# Side-chain changes in an antibody Fv against a carboxypeptidase regulatory-like domain

An exposed phenylalanine on a β-strand marked the site approached by an antibody Fv on the target, a carboxypeptidase regulatory-like domain-containing protein from a Planctomycetota bacterium. All structures and binding outcomes were predictions from a computer model of the interface, and none was measured.

Target sequence: MTCTVFGTVYDSGSTVLTAAVVSTPNVNVNNASGSYYFQTATSGTFNVTATCANYVQQTIAVPVANGQSKSQDFHLTHV

Starting Fv: VH: EVQLQQSGPELVKPGASVKISCKASGYTSPNYVMNWMKQSPEKSLEWIGEIMNFLDKITDNQKFKAKATLTVDKSSSTAYMQLKSLTSEDSAVYYCARDDDLYWGQGTSVTVSS VL: DIVLTQSPASLAVSLGQRATISCRASESANEFGENYMQWYQQKPGQPPKVLIYAANKLQSGVPARFSGSGSGTDFSLNIHPVEEDDIAMYFCQQYVQNPPTFGGGTKLEIK

This is the structural model for those sequences.
């Protein structure tokens, strides 16, 4: 069953960080203009990391059940 | 903050179809999963299905597969649910919800009467 | 489908006292140590509002007098102290598998 994680990377307010990159180990993450998604064949907890130049990176543990989707936004702090 | 605005109440005859809209406003993530729920007059809640706008992927509750059609219009941030071949059993309040059901629309009352 | 059975169907509680609502699942809502159970509050004429996610995690903006507990097949929502604003219907919902399903609801009144 396919699990889906998706979301958007913001600054500390509501401005989308269009240059942000979201990654998680061993999974291809689709990034476009600060939005992202990935799909996996297995459920579990994924350590999802958002990075952007001039911002402090953030990693969030994201649990998703089998066949389910989970939204996870990031709000990064400017260095 | 995300706000979901649904289309207004529908009073229709048996056999008709209705199309309910659900439009997001406020700042919103361009990628979303829109869920649709039915709440019967005795306050039972049922999940109808979901649509992922970023994959054009629909997952239906099998119970509603022949009844409901889910679509999105990416250009207007509007999701739609069409209910067809309406009967009195379809009279309910219908909700849209997104972001893991954190944000709900105000509901659309559908009344099917002869 | 996973059937969620809530009890009681209705309860009346004095202001300042404790209200406890039970939700029992016909199949486990636990997967790899995570409990995929959510609690909602619904006031008349309004959509449901999330109170608790992942069985015991308080949703942002929800008062700390709401709490959730349980695992596997047995879950509870606790409200302490009960306030006038808590008059509502309460629902549990599993999201461990499709279709997500809801409990039948519990009406909370102040006596």
């Amino acid at each position: 069953m396919t699990c889906t994680v998706f979301g958007t990377v913001y600054d500390s307010g509501s401005t989308v960080l269009t240059a942000a990159v979201v990654s998680t180990p061993n999974v291809n993450v689709n990034n476009a203009s600060g939005s992202y998604y990935f799909q996996t064949a297995t459920s579990g907890t994924f350590n999802v990391t958002a990075t952007c130049a001039n911002y402090v990176q953030q990693t969030i543990a994201v649990p998703v059940a089998n066949g389910q989707s989970k939204s996870q936004d990031f709000h990064l702090t400017h260095v | 903050e995300v706000q979901l605005q649904q289309s207004g109440p529908e009073l229709v005859k048996p056999g008709a179809s209705v199309k309910i809209s659900c439009k997001a406003s406020g700042y919103t993530s361009p990628n979303y999963v829109m869920n649709w729920m039915k709440q019967s007059p005795e306050k039972s809640l049922e999940w109808i299905g979901e649509i992922m706008n970023f994959l054009d992927k629909i997952t239906d509750n099998q119970k509603f597969k022949a009844k409901a059609t889910l679509t999105v219009d990416k250009s207007s941030s509007t999701a739609y649910m069409q209910l067809k071949s309406l009967t009195s059993e379809d009279s309910a309040v219908y909700y849209c919800a997104r972001d893991d059901d954190l944000y709900w629309g105000q509901g659309t009352s559908v009344t099917v009467s002869s | 489908d996973i059937v969620l059975t809530q009890s009681p169907a209705s309860l009346a509680v004095s202001l300042g006292q404790r209200a406890t609502i039970s939700c029992r699942a016909s199949e486990s809502a636990n997967e790899f140590g995570e409990n995929y159970m959510q609690w909602y509050q619904q006031k008349p004429g309004q959509p449901p509002k999330v109170l608790i996610y992942a069985a015991n995690k308080l949703q942002s903006g929800v008062p700390a007098r709401f709490s959730g507990s349980g695992s596997g097949t047995d879950f509870s929502l606790n409200i302490h102290p009960v306030e006038e604003d808590d008059i509502a219907m309460y629902f549990c919902q599993q999201y461990v598998q499709n279709p997500p399903t809801f409990g039948g609801g519990t009406k909370l009144e102040i006596k």

Residues were numbered sequentially along each chain, with H: and L: marking the heavy and light chains and no prefix marking the target. Initially, H:V33 and H:F54 lay against F6, H:D100 paired with K70, and the light chain met the stretch from P63 to Q68. Each mutant was built on and compared with the reference, the best design up to that point.

## 1. H:S29R and H:N31Y

The H:S29R/H:N31Y mutant was predicted to perform better than the starting reference. Position H:29 exchanged a hydrogen bond to T8 for a salt bridge with D73. H:N31 had only grazed the target, whereas the broader tyrosine rested on S35 and Y36. Either charge pairing or added packing could have helped, and both changes were kept.

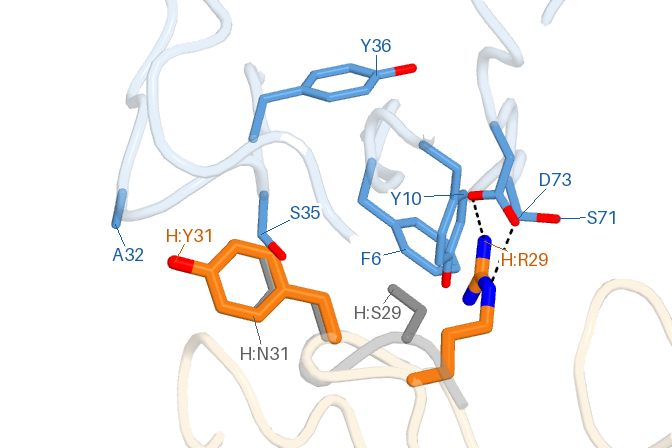
H:S29R and H:N31Y near S35, Y36 and D73, with old side chains gray, new ones orange and target residues blue. Each close-up shows one of several predicted models, with close polar atoms joined by dashes; some don't hold up in repeat predictions, and the text doesn't count them.

## 2. H:Y27F, H:L55P, L:F32L and L:N98M

With H:Y27F, H:L55P, L:F32L and L:N98M, the modelled hold on the target became far looser. H:F27 lost Y10, H:P55 traded Q39 for T4, and L:L32 shifted from S43 to G44. L:M98 replaced hydrogen bonds to Q68 and the G67 backbone with packing against M1 and G67. H:F54 also left T4 and F6, perhaps because the adjacent proline reshaped its loop. None of the changes was kept.

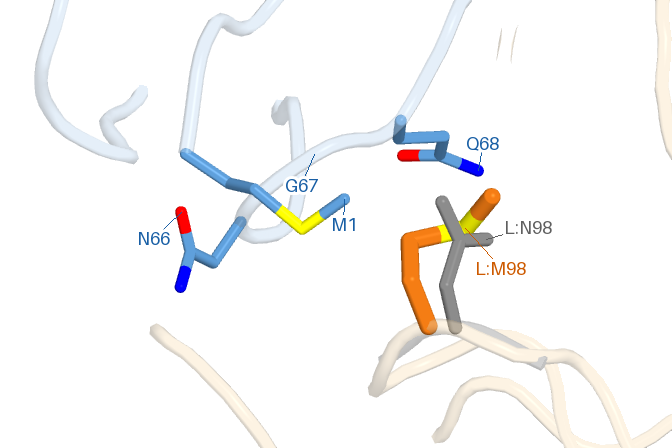
L:N98M beside M1, G67 and Q68.

## 3. H:L55M and L:Y95Q

The H:L55M/L:Y95Q mutant was expected to bind about as well as the reference. Methionine, hydrophobic like leucine, covered the same Y37 and Q39, while either residue at L:95 only brushed A65 and Q68. The reference stood.

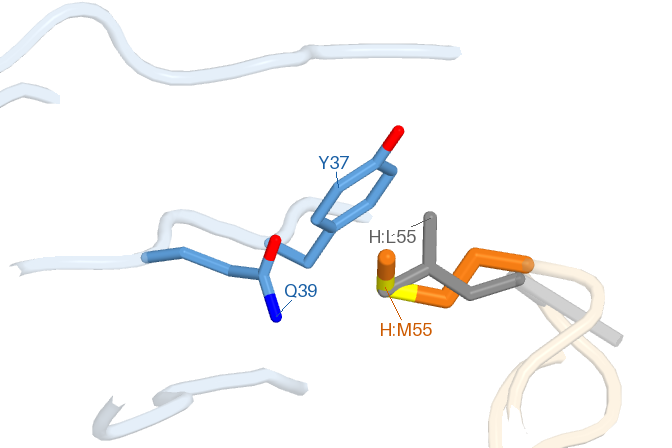
H:L55M beside Y37 and Q39.

## 4. L:F32D and L:E34Y

For L:F32D with L:E34Y, the prediction was tighter binding. L:F32 had leaned on S43, whereas aspartate hydrogen-bonded to S43 and the G44 backbone, plausibly a better match for this polar loop. L:Y34 lay against P63, as the glutamate had. Elsewhere, H:T28 gained a backbone hydrogen bond to Y10 and contact with V16. Both changes were carried forward.

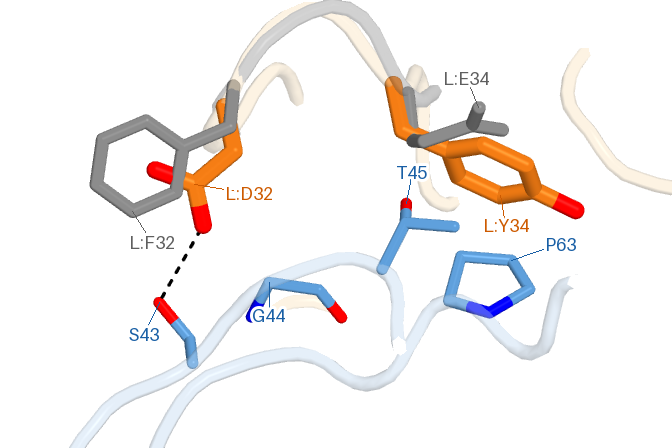
L:F32D and L:E34Y near S43, G44 and P63.

## 5. H:P30R, H:V33T, L:D32Y and L:N98D

Together, H:P30R, H:V33T, L:D32Y and L:N98D undermined the predicted interaction. H:R30 gained a hydrogen bond to the A32 backbone, H:T33 stayed on F6, and L:D98 still bonded to Q68. However, L:Y32 merely rested on S43, and H:T28 lost Y10 and V16. Forfeiting the hydrogen bonds of L:D32 may have outweighed the gains, and the mutant was dropped.

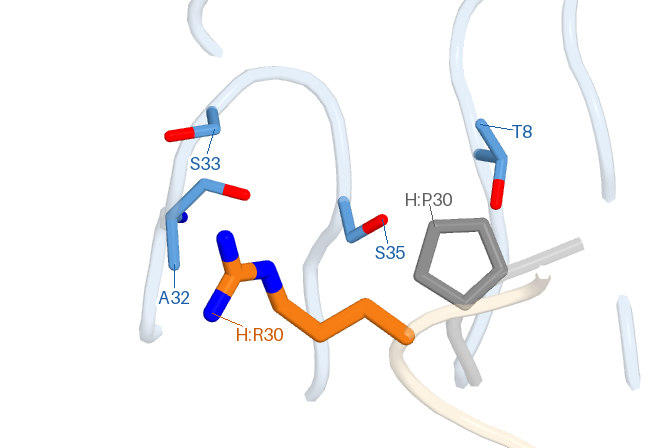
H:P30R near T8, A32 and S35.

## 6. H:F54V and L:Y36L

The H:F54V/L:Y36L mutant performed far worse than the reference in the model. H:F54 had spanned T4, F6 and Y37, but valine reached only Y37. L:Y36 had covered P63, V64 and A65 and hydrogen-bonded to the backbone there, but leucine touched only P63. Both smaller side chains probably left nonpolar surface uncovered, and neither was kept.

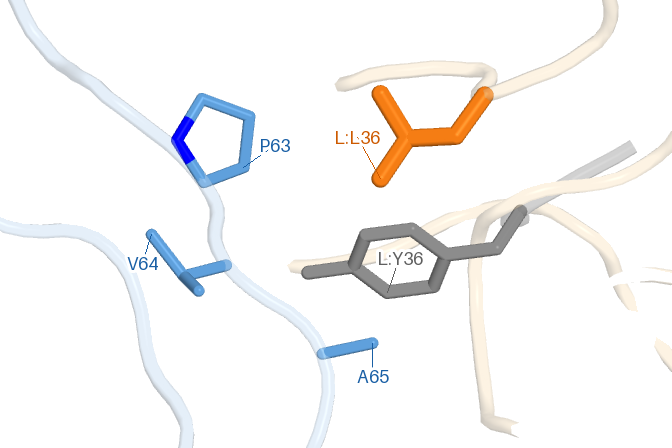
L:Y36L beside P63, V64 and A65.

## 7. H:T28D and H:F54M

H:T28D and H:F54M greatly loosened the computed hold on the target. H:D28 lost the threonine's contacts with Y10 and V16. H:M54 retained F6 and Y37 but not T4, suggesting that a flexible chain substituted poorly for a flat ring. The two effects could not be separated, and the reference stood.

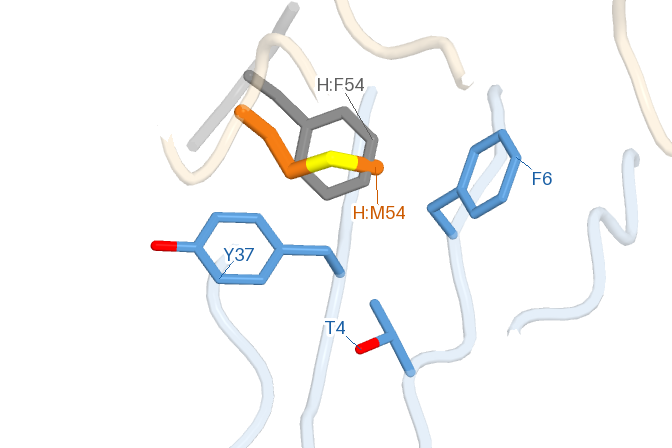
H:F54M beside T4, F6 and Y37.

## 8. H:R29K and L:Y34S

The H:R29K/L:Y34S mutant was predicted to bind about as avidly as the reference. Lysine preserved the salt bridge with D73 and added a hydrogen bond to S71, while serine gave up most contact with P63. Either both changes were tolerated or a gain offset a loss. Neither was adopted.

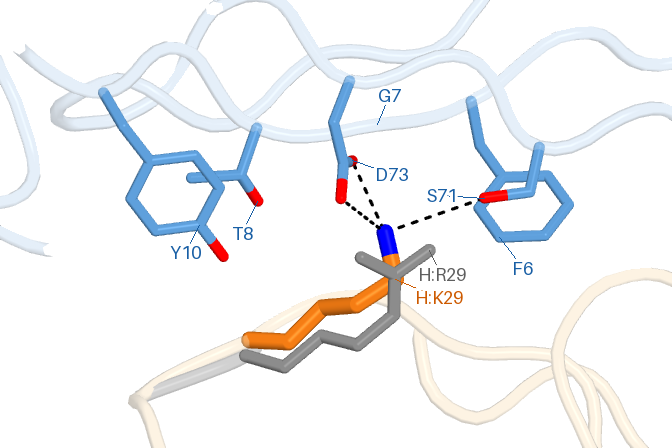
H:R29K near T8, S71 and D73.

## 9. H:R29S and L:Y36W

For H:R29S with L:Y36W, modelled binding was looser. The restored serine bonded to T8 again at the expense of the D73 salt bridge, and neighbouring H:T28 lost its contacts. Tryptophan still covered P63, V64 and A65, but without the tyrosine's hydrogen bonds to the backbone. Either change could have been responsible, and the pair was dropped.

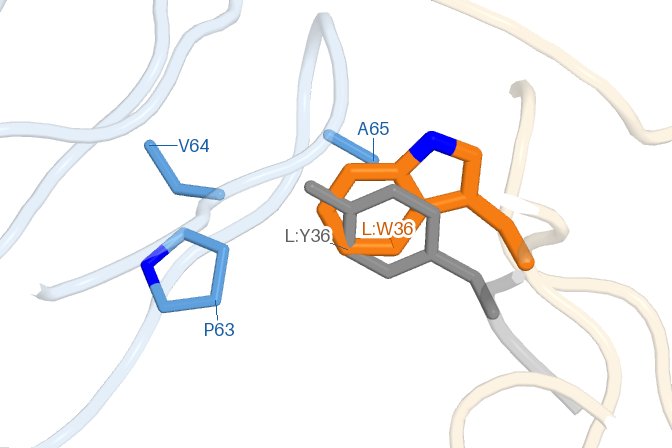
L:Y36W beside P63, V64 and A65.

## 10. H:D99K, H:L102P, L:Y36W and L:P100Y

The combination of H:D99K, H:L102P, L:Y36W and L:P100Y reinforced the predicted interaction. H:D99 and L:P100 had scarcely reached the target, whereas H:K99 hydrogen-bonded to the S69 backbone and L:Y100 both bonded to and lay against Q68. H:P102 made no lasting contact, and L:W36 again kept the packing without the hydrogen bonds. The longer reach at H:99 and L:100 probably helped, although neither change was tested alone. All four entered the reference.

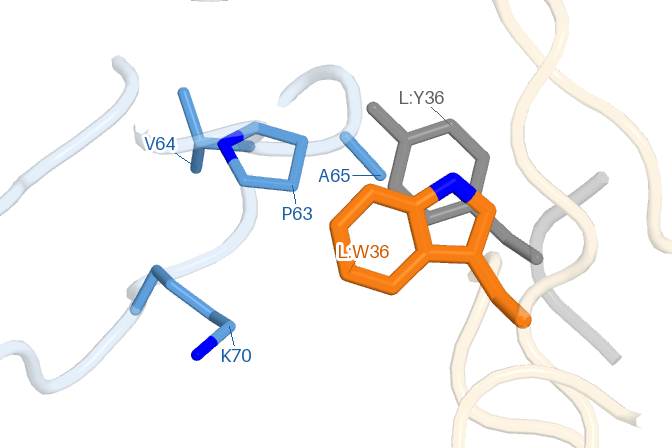
L:Y36W with P63, V64, A65 and K70.

## 11. H:D100Y, L:W36F, L:Q97T and L:N98V

The mutant carrying H:D100Y, L:W36F, L:Q97T and L:N98V was predicted to perform far worse than the reference. H:Y100 lay along S69, K70 and S71 but could not replace the salt bridge. L:F36 left P63 and V64, while L:T97 and L:V98 lost touch with Q68. H:K99 and L:E31 also shed hydrogen bonds. The losses were too widespread to assign to one change, and none was kept.

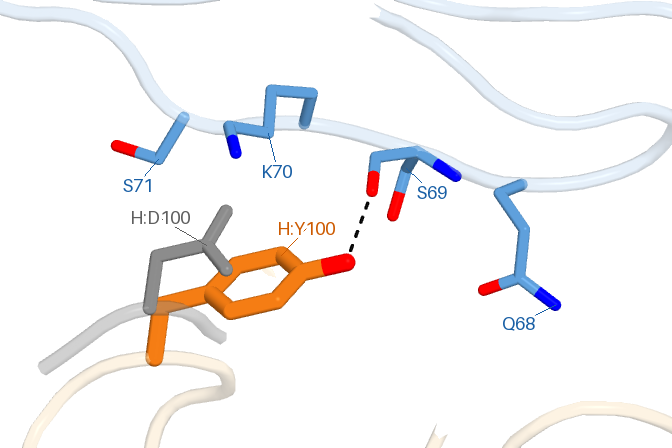
H:D100Y beside S69, K70 and S71.

## 12. H:Y32F and L:Y100R

With H:Y32F and L:Y100R, the modelled hold was neither tighter nor looser. Position H:32 remained at the fringe of F6, and L:R100 kept the hydrogen bond to Q68 without the ring's packing. The salt bridge between H:D100 and K70 disappeared, suggesting that it was dispensable here. The reference was unchanged.

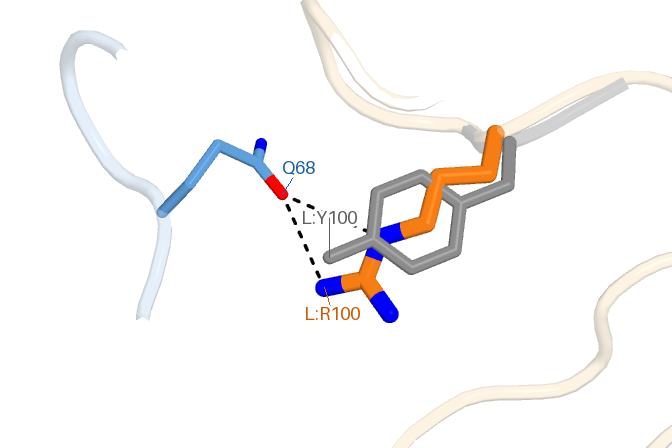
L:Y100R beside Q68.

## 13. L:Y34F and L:Y95R

The L:Y34F/L:Y95R mutant was expected to bind less avidly than the reference. L:F34 stayed on P63, and the backbone of L:R95 bonded to Q68. However, hydrogen bonds from L:D32 to G44 and from L:N98 to Q68 were lost, so the cost may have been indirect. Both changes were discarded.

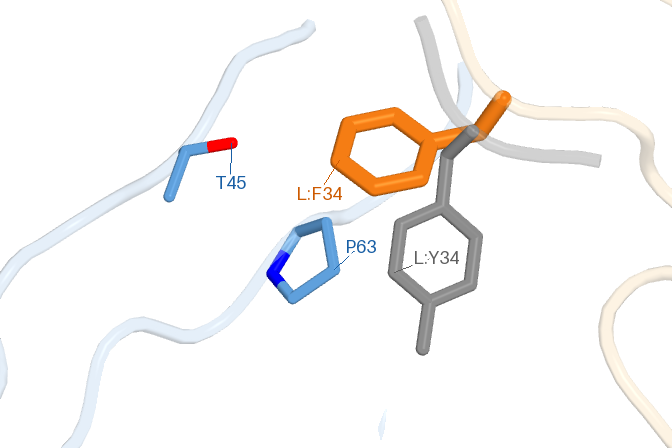
L:Y34F beside T45 and P63.

## 14. H:P30Y and H:F54W

For H:P30Y with H:F54W, the prediction was looser binding. Position H:30 moved its contact from T8 to S35, while tryptophan met the same T4, F6 and Y37 as phenylalanine. The contacts did not explain the decline, though lost proline rigidity or excess ring bulk was possible. The reference stood.

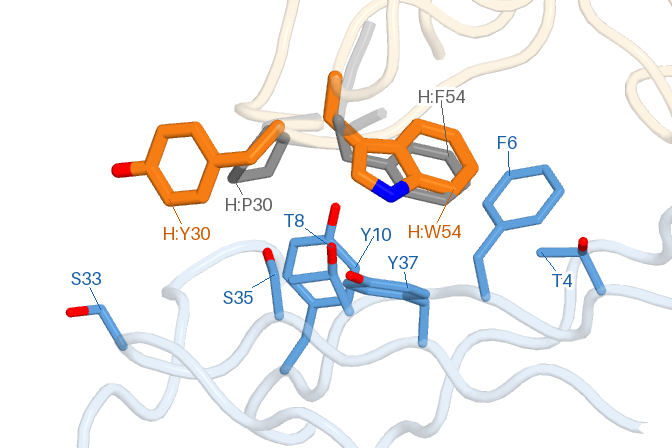
H:F54W and H:P30Y near T4, F6, T8, S35 and Y37.

## 15. H:E50D and L:Y34H

H:E50D and L:Y34H together weakened the computed interaction. The shorter H:D50 lost a marginal contact with S69, and L:H34 remained on P63. As in mutant 13, L:D32 lost its bond to G44 and L:N98 its bond to Q68, hinting at a shift in the light-chain loops. Neither change was kept.

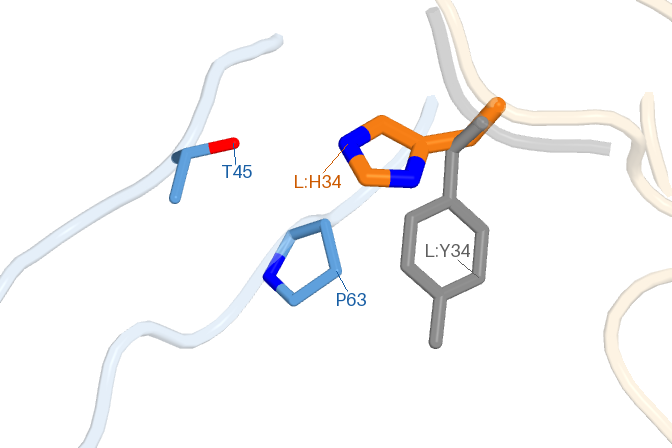
L:Y34H beside T45 and P63.

## The final design and what the predictions favored

Mutant 10 was the best overall, with far better predicted binding than the starting Fv. It carried H:S29R, H:N31Y, H:D99K, H:L102P, L:F32D, L:E34Y, L:Y36W and L:P100Y.

Final Fv: VH: EVQLQQSGPELVKPGASVKISCKASGYTRPYYVMNWMKQSPEKSLEWIGEIMNFLDKITDNQKFKAKATLTVDKSSSTAYMQLKSLTSEDSAVYYCARKDDPYWGQGTSVTVSS VL: DIVLTQSPASLAVSLGQRATISCRASESANEDGYNWMQWYQQKPGQPPKVLIYAANKLQSGVPARFSGSGSGTDFSLNIHPVEEDDIAMYFCQQYVQNPYTFGGGTKLEIK

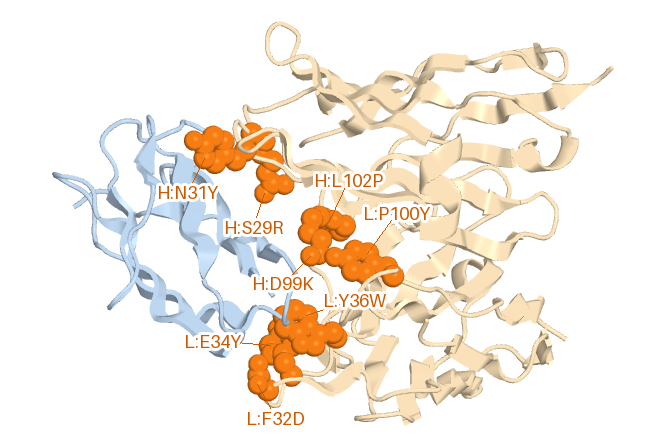
The final complex, with the target pale blue, the binder pale orange and side chains differing from the start as orange spheres.

Because every mutant combined changes, preferences at single positions remained inferences. Over the target's strands, the predictions favored aromatic cover: phenylalanine at H:54 across T4, F6 and Y37, tyrosine at H:31 on S35 and Y36, and tryptophan or tyrosine at L:36 along P63 to A65. Around these they favored polar partners: arginine or lysine at H:29 for D73, aspartate at L:32 for S43 and G44, lysine at H:99 for the S69 backbone, and, for Q68, asparagine at L:98 with a long hydrogen-bonding residue at L:100.

The predictions disfavored combinations that replaced H:F54, shrank L:36 to leucine or phenylalanine, removed the positive charge facing D73, or put hydrophobic side chains in place of the hydrogen-bonding ones at L:32 and L:98.